The target was a DUF5666 domain-containing protein from unclassified candidate division NC10.

Target sequence: MQTSRQVMGMVTSVDLEAGHVRVKEDDASFCTLCCGGETHIFGEEEPLVLGGLQPGDYVRSECVTAEDGRLVASKIVLLRPAWRILESPEM

Starting nanobody (VHH), numbered sequentially along the chain: QVQLQESGGGLVQAGGSLRLSCAASGSISSSYLIGWYRQAPGKQRELVAVIMGGRTHYADSVKGRFTISRDNAKNTVYLQMDSLRPEDTAVYYCNAADVLNLKNNYWGQGTQVTVSS

Here is the predicted structure of the unmutated complex.
Amino acid sequence: MQTSRQVMGMVTSVDLEAGHVRVKEDDASFCTLCCGGETHIFGEEEPLVLGGLQPGDYVRSECVTAEDGRLVASKIVLLRPAWRILESPEM
Amino acid sequence: QVQLQESGGGLVQAGGSLRLSCAASGSISSSYLIGWYRQAPGKQRELVAVIMGGRTHYADSVKGRFTISRDNAKNTVYLQMDSLRPEDTAVYYCNAADVLNLKNNYWGQGTQVTVSS
Repeated sequence: MQTSRQVMGMVTSVDLEAGHVRVKEDDASFCTLCCGGETHIFGEEEPLVLGGLQPGDYVRSECVTAEDGRLVASKIVLLRPAWRILESPEM
Repeated sequence: QVQLQESGGGLVQAGGSLRLSCAASGSISSSYLIGWYRQAPGKQRELVAVIMGGRTHYADSVKGRFTISRDNAKNTVYLQMDSLRPEDTAVYYCNAADVLNLKNNYWGQGTQVTVSS
């Protein structure tokens, strides 16, 4: 139950009803972060709500593995917002 | 396969307004970042405004004057340009790119905006 873990990667989807954030990690594996009212989300300049995350955001999360195998996120940090992917567009 | 067509450019006096439209043909998913870039003669193309979902981002030079919006039913993105200045003169290009698969990156042909003193 008390296995802590850091997840880093790109958000591929956000399910607001379920409280889930799906992340593609650097090794191309996928995981789902379970988020609740105790999950603290940090944006570039100020805190975010879960709906402030979107596909393409690159994040780092602190998680614990629950007994049922779910990853429960205590903290998510926005490292790079999706729009920065195309900040300097190729011609 | 996505094709983008800009419209709404033209000649306008400083202080005036224009609304640009970018109509998309083809399949655009929710992972697409869609927006407007501009290029003035002799300058690099620069980001103006982008939208994805309900979240927007603007270049500092246009904040408070330009507003990007999207009509999903019409598959169209708009750029409302108010308080126009001569330095806003440029060719404005629409871009749509899938942030989850960057090979899907599409550009329109551009629309000229000219702001006279």

All structures and binding outcomes here were computed predictions, and none came from an assay.

## Variant 1

Leu33Val + Val99Tyr + Leu100Phe gave a weaker predicted binder than the starting design. The pose shifted, and the smaller Val33 in CDR1 met target Ile85 instead of Trp83 and Leu86. In CDR3, Tyr99 added contacts with target Met10 and Pro55, while Phe100 gave up those two and reached Phe30 and Lys24. Binder Met52 also lost its backbone hydrogen bond to target Gln54.

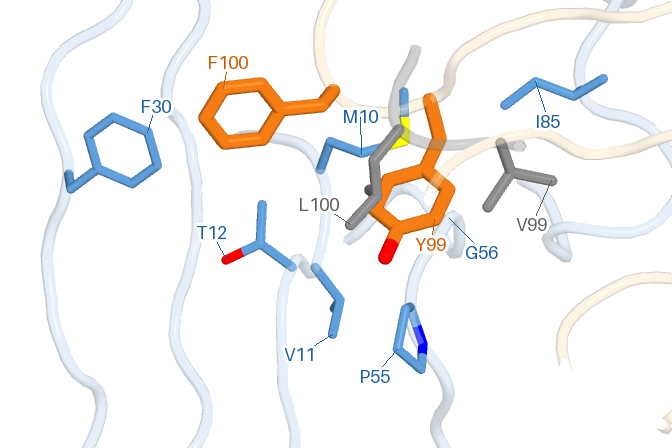
Val99Tyr and Leu100Phe near target Met10, Thr12, Phe30 and Pro55, with old side chains gray, new ones orange and target residues blue. Throughout, dashed lines are the polar contacts of just the one model drawn; some don't hold up in repeat predictions, and the text doesn't count them.

## Variant 2

Ser31Met + Val50Tyr + Val99Phe + Asn105Leu left the modelled hold on the target far looser. Val99 had rested against target Gly56 and Ile85, while the other three only grazed the surface. All four side chains grew, so crowding was possible, but the variant could not be placed reliably enough to tell.

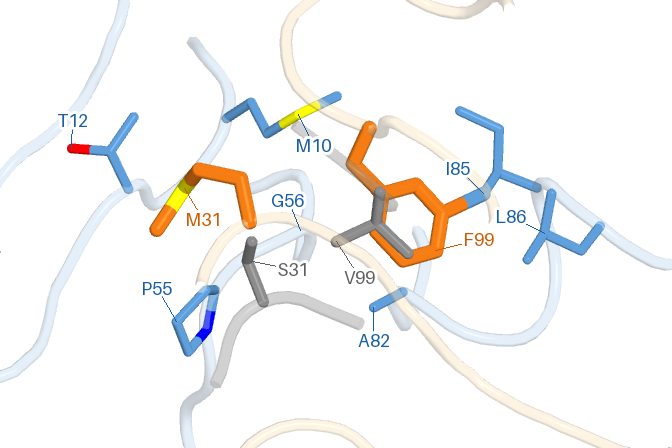
Val99Phe and Ser31Met with target Pro55, Gly56 and Ile85.

## Variant 3

Taken on its own, His57Leu appeared to disfavor binding strongly in the prediction. His57 in CDR2 had lain against target Trp83, and with leucine no dependable binding geometry emerged. A flat, polar ring may have suited the tryptophan better than a branched aliphatic side chain.

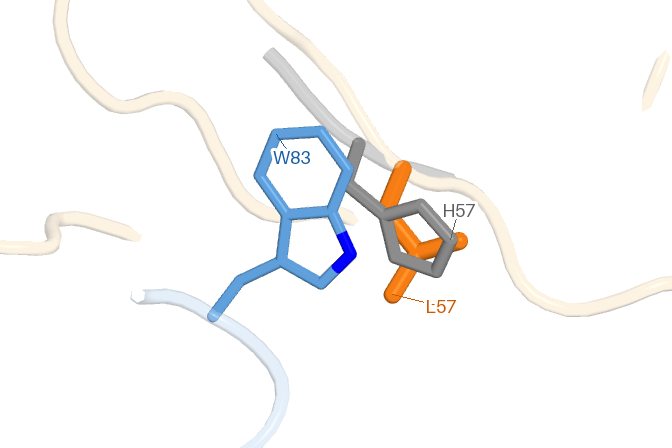
His57Leu beside target Trp83.

## Variant 4

Val99Tyr alone was predicted to weaken the interaction greatly. The tyrosine reached target Met10 and Pro55 but left Ile85, and binder Leu33, Ala97 and Leu100 lost their respective contacts with target Trp83, Leu86 and Met10. Although other contacts formed, the ring seemed too bulky to fit without disturbing its neighbors.

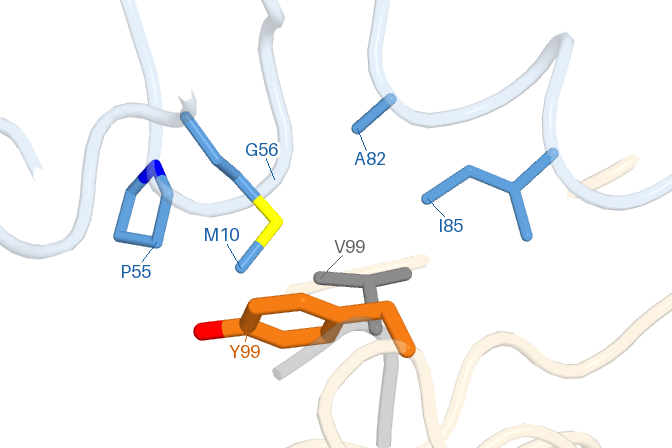
Val99Tyr among target Met10, Pro55, Gly56 and Ile85.

## Variant 5

Introducing Leu33Asn + Ala97Gly + Leu100Arg + Leu102Met decreased the predicted affinity. Arg100 added a hydrogen bond to the backbone of target Thr12, and Met102 spread from target Ile85 to Leu86 and Pro89. However, Asn33 and Gly97 gave up most of their predecessors' packing against target Trp83 and Leu86, and binder Met52 lost its backbone bond to target Gln54. Those losses may have outweighed the gains.

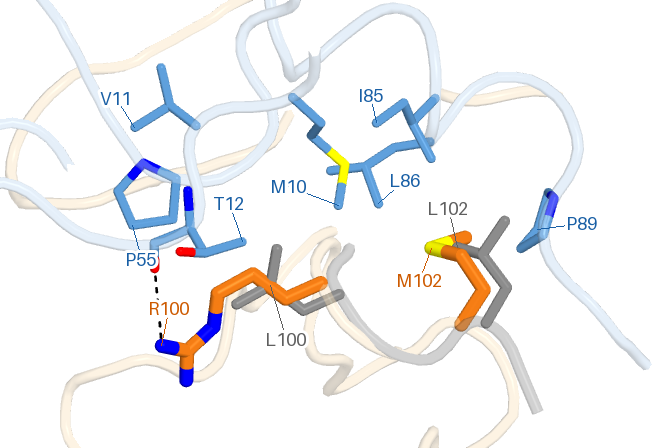
Leu100Arg and Leu102Met with target Thr12, Ile85, Leu86 and Pro89.

## Variant 6

Met52Gln brought a gain in computed affinity and became the best design so far. Met52 in CDR2 had leaned on target Gln54 and Pro55, with a backbone hydrogen bond to Gln54. Glutamine stayed against Gln54 and hydrogen-bonded to the backbone of Pro55. Similar in length to methionine but tipped with an amide, it probably better matched the polar groups of this target loop.

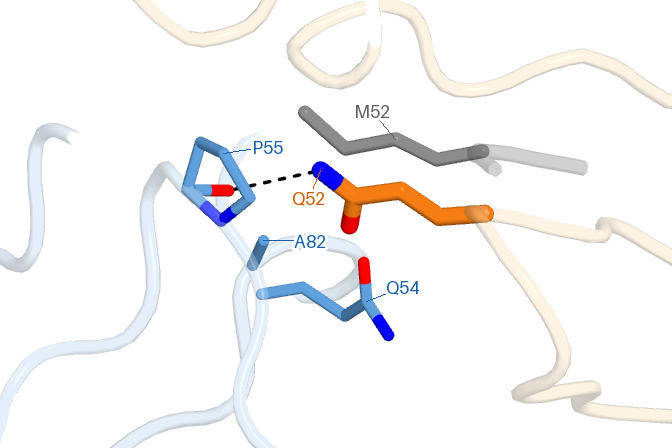
Met52Gln beside target Gln54 and Pro55.

## Variant 7

Built on the Gln52 design, Gly53Arg was the weaker predicted binder. The CDR2 glycine had only brushed target Gln54, whereas arginine lay against it and hydrogen-bonded to both it and the backbone of target Gly51. These added contacts did not explain the loss. The binder's loop may have needed glycine's backbone freedom.

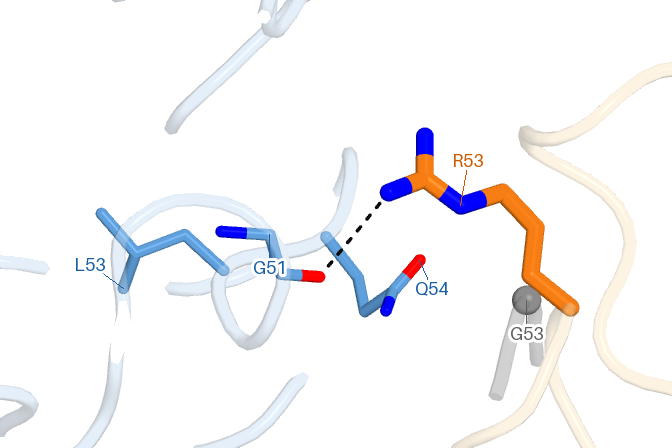
Gly53Arg near target Gly51 and Gln54.

## Variant 8

Leu100Asn left the predicted hold about as it was and was not kept. Leucine had covered target Met10, Thr12 and Pro55, while asparagine met only Thr12 and hydrogen-bonded to its backbone. That bond, with new packing elsewhere against target Ala82 and Leu86, may have offset the lost nonpolar contact.

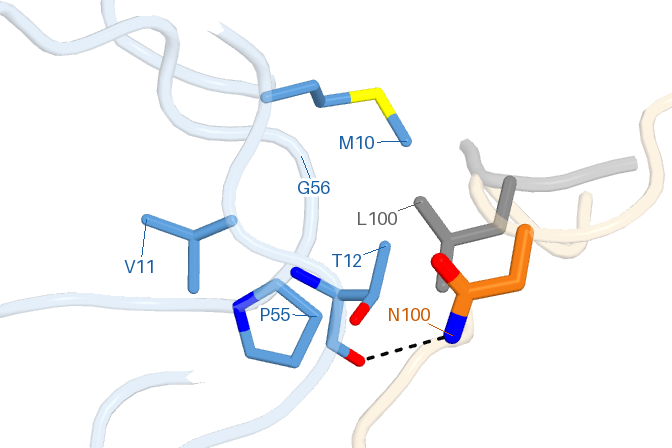
Leu100Asn with target Met10, Thr12 and Pro55.

## Variant 9

Together, Ser30Ile + Ser31Thr + Ile34Val + Gly54Arg appeared to favor binding in the model, and all four were carried forward. In CDR1, Ile30 settled against target Pro55, which serine had only skimmed, and Thr31 kept an existing contact with that proline. Val34 stayed off the interface and Arg54 remained marginal.

Elsewhere, binder Leu33 gained target Ala82, and Leu47 and Val50 gained Leu86, while Leu100 left Met10 and Pro55. Nonpolar cover for the proline ring was a plausible benefit, but no substitution was isolated.

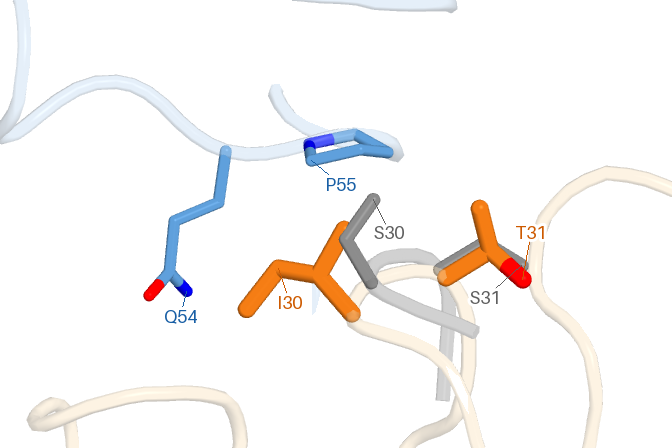
Ser30Ile and Ser31Thr beside target Gln54 and Pro55.

## Variant 10

Val50Ile weakened the predicted interaction relative to variant 9. The CDR2 valine had sat against target Leu86, but isoleucine met Trp83 instead, and binder Leu47 lost Leu86 too. One extra carbon was apparently enough to upset this hydrophobic cluster.

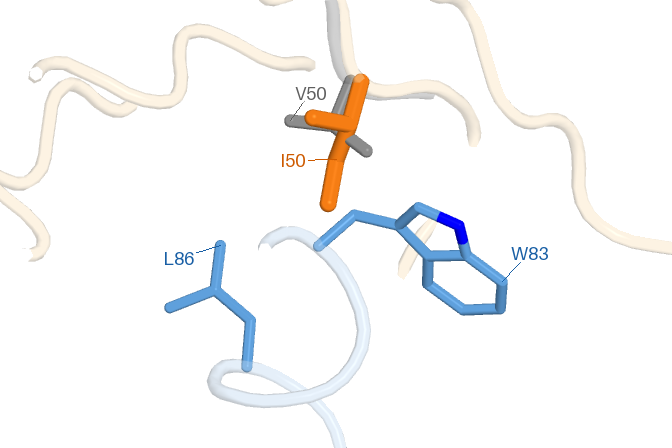
Val50Ile with target Trp83 and Leu86.

## Variant 11

Introducing Gly53Ile + Arg55Met + His57Phe + Val99Ala lowered the computed affinity. Binder Arg55 had formed a salt bridge with target Asp57 and a hydrogen bond to the backbone of Gly52, and methionine supplied neither. Ala99 hardly reached the surface valine had covered, and binder Gln52 lost its bonds to target Gln54. Phe57 stayed against target Trp83, and Ile53 remained peripheral. The lost polar bonds were a likely, though unisolated, cost.

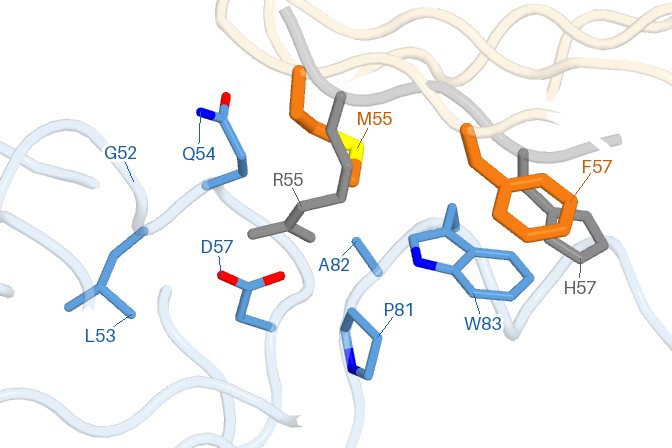
Arg55Met and His57Phe with target Gly52, Gln54, Asp57 and Trp83.

## Variant 12

Ile30Leu + Leu33Lys + Gly53Arg + Arg55Leu showed a large loss in predicted affinity. The pose moved, and Leu30 left target Pro55 while Arg53 reached it. Lys33 traded packing with target Ala82, Trp83 and Leu86 for contact and a hydrogen bond with Ile85. Leu55 could not form the salt bridge to target Asp57. Disrupting the hydrophobic and polar contacts together probably compounded the loss.

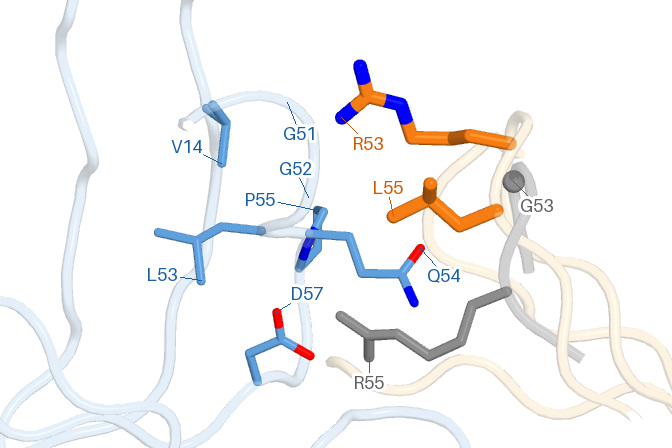
Arg55Leu and Gly53Arg with target Gly52, Gln54, Pro55 and Asp57.

## Variant 13

Built from variant 9, Ser29Asp + Ala97Leu + Asp98Asn was the stronger predicted binder and became the best design so far. Leu97 in CDR3 rested against target Met91, which alanine had scarcely reached. Positions 29 and 98 made no lasting target contact before or after. The added packing could have helped, but so could moving a negative charge out of CDR3.

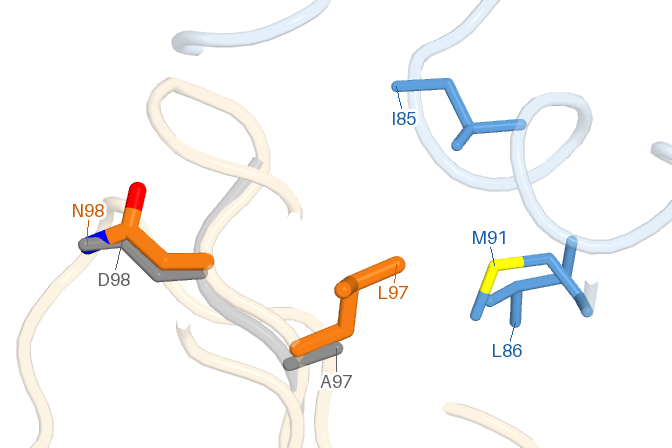
Ala97Leu and Asp98Asn near target Ile85, Leu86 and Met91.

## Variant 14

Leu97Ile left the modelled hold essentially unchanged and was not adopted. Isoleucine lost target Met91 and only grazed Leu86, suggesting that the Met91 contact mattered little by itself.

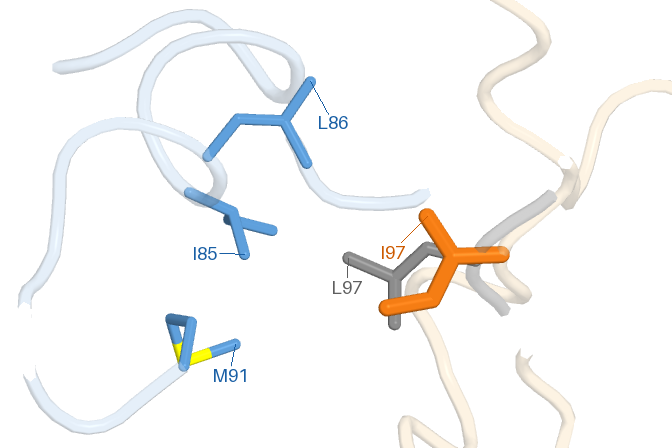
Leu97Ile with target Leu86 and Met91.

## Variant 15

As a group, Gly53Arg + Arg54Gly + His57Asp appeared to disfavor binding heavily in the prediction. Arg53 again bonded to the backbone of target Gly51, and position 54 stayed marginal. Binder Asp57 hydrogen-bonded to target Trp83 but replaced a ring with a charge beside it. Binder Arg55 lost its bond to target Gly52, and Val50 moved from target Leu86 to Trp83. The result fitted the earlier losses at positions 53 and 57 without separating them.

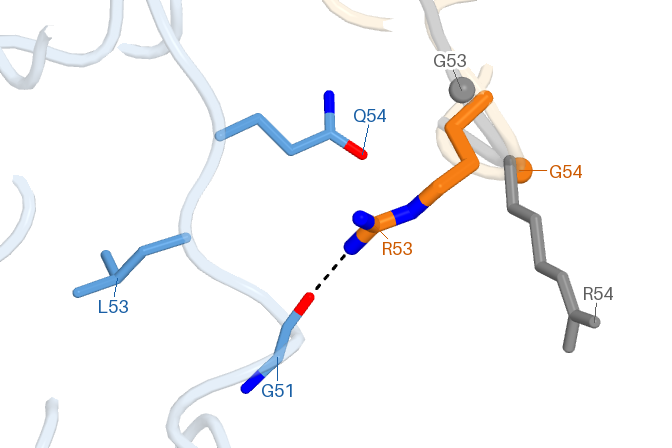
Gly53Arg and Arg54Gly near target Gly51, Leu53 and Gln54.

## Variant 16

Leu97Tyr left the predicted interaction about the same and was not retained. Tyrosine kept target Met91 and added Ile85 and Leu86, so the site seemed to have room for a ring without rewarding the extra contact.

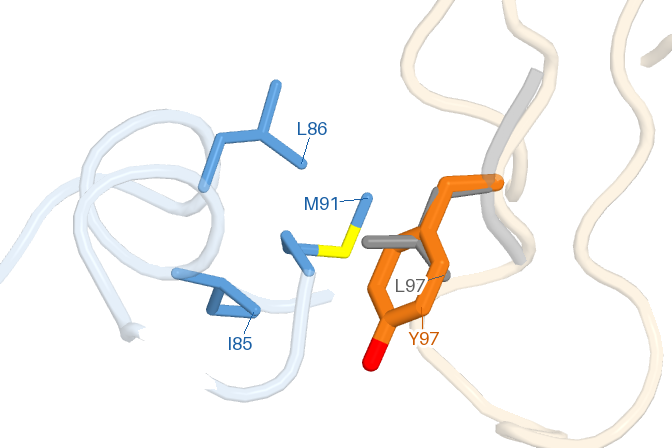
Leu97Tyr with target Ile85, Leu86 and Met91.

## Final design

Variant 13 was the best overall, with a confidently modelled interface and far stronger predicted binding than the start. It carried Ser29Asp + Ser30Ile + Ser31Thr + Ile34Val + Met52Gln + Gly54Arg + Ala97Leu + Asp98Asn.

Final sequence: QVQLQESGGGLVQAGGSLRLSCAASGSIDITYLVGWYRQAPGKQRELVAVIQGRRTHYADSVKGRFTISRDNAKNTVYLQMDSLRPEDTAVYYCNALNVLNLKNNYWGQGTQVTVSS

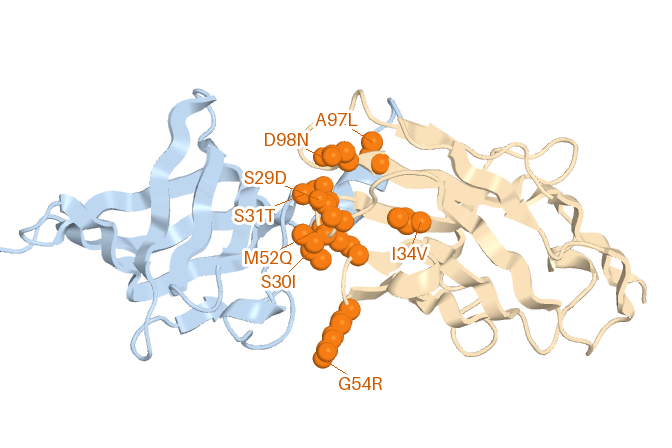
The final complex, with the target pale blue, the binder pale orange and side chains that differ from the start as orange spheres.

## What the predictions favored

Against target residues 52 to 57, the predictions favored polar partners in CDR2: binder Gln52 bonding to target Gln54 and Pro55, and binder Arg55 pairing with target Asp57. Binder Ile30 and Thr31 covered target Pro55, though their benefit was seen only within a group of substitutions.

Against target residues 82 to 86, they favored closely fitted nonpolar side chains, with binder Leu33, Leu47 and Val50 around target Leu86 and compact Val99 at Ile85. Histidine at binder position 57 was the preferred partner for target Trp83. Other binder positions were more tolerant: 97 accepted leucine, isoleucine or tyrosine, and 100 accepted leucine or asparagine.

The binder changes to avoid were tyrosine at 99, isoleucine at 50, leucine at 57 and arginine in place of Gly53, each a predicted loss on its own. Every variant replacing Leu33 or Arg55 also fared worse, though always with other substitutions present. Extra contacts alone were a poor guide to predicted binding.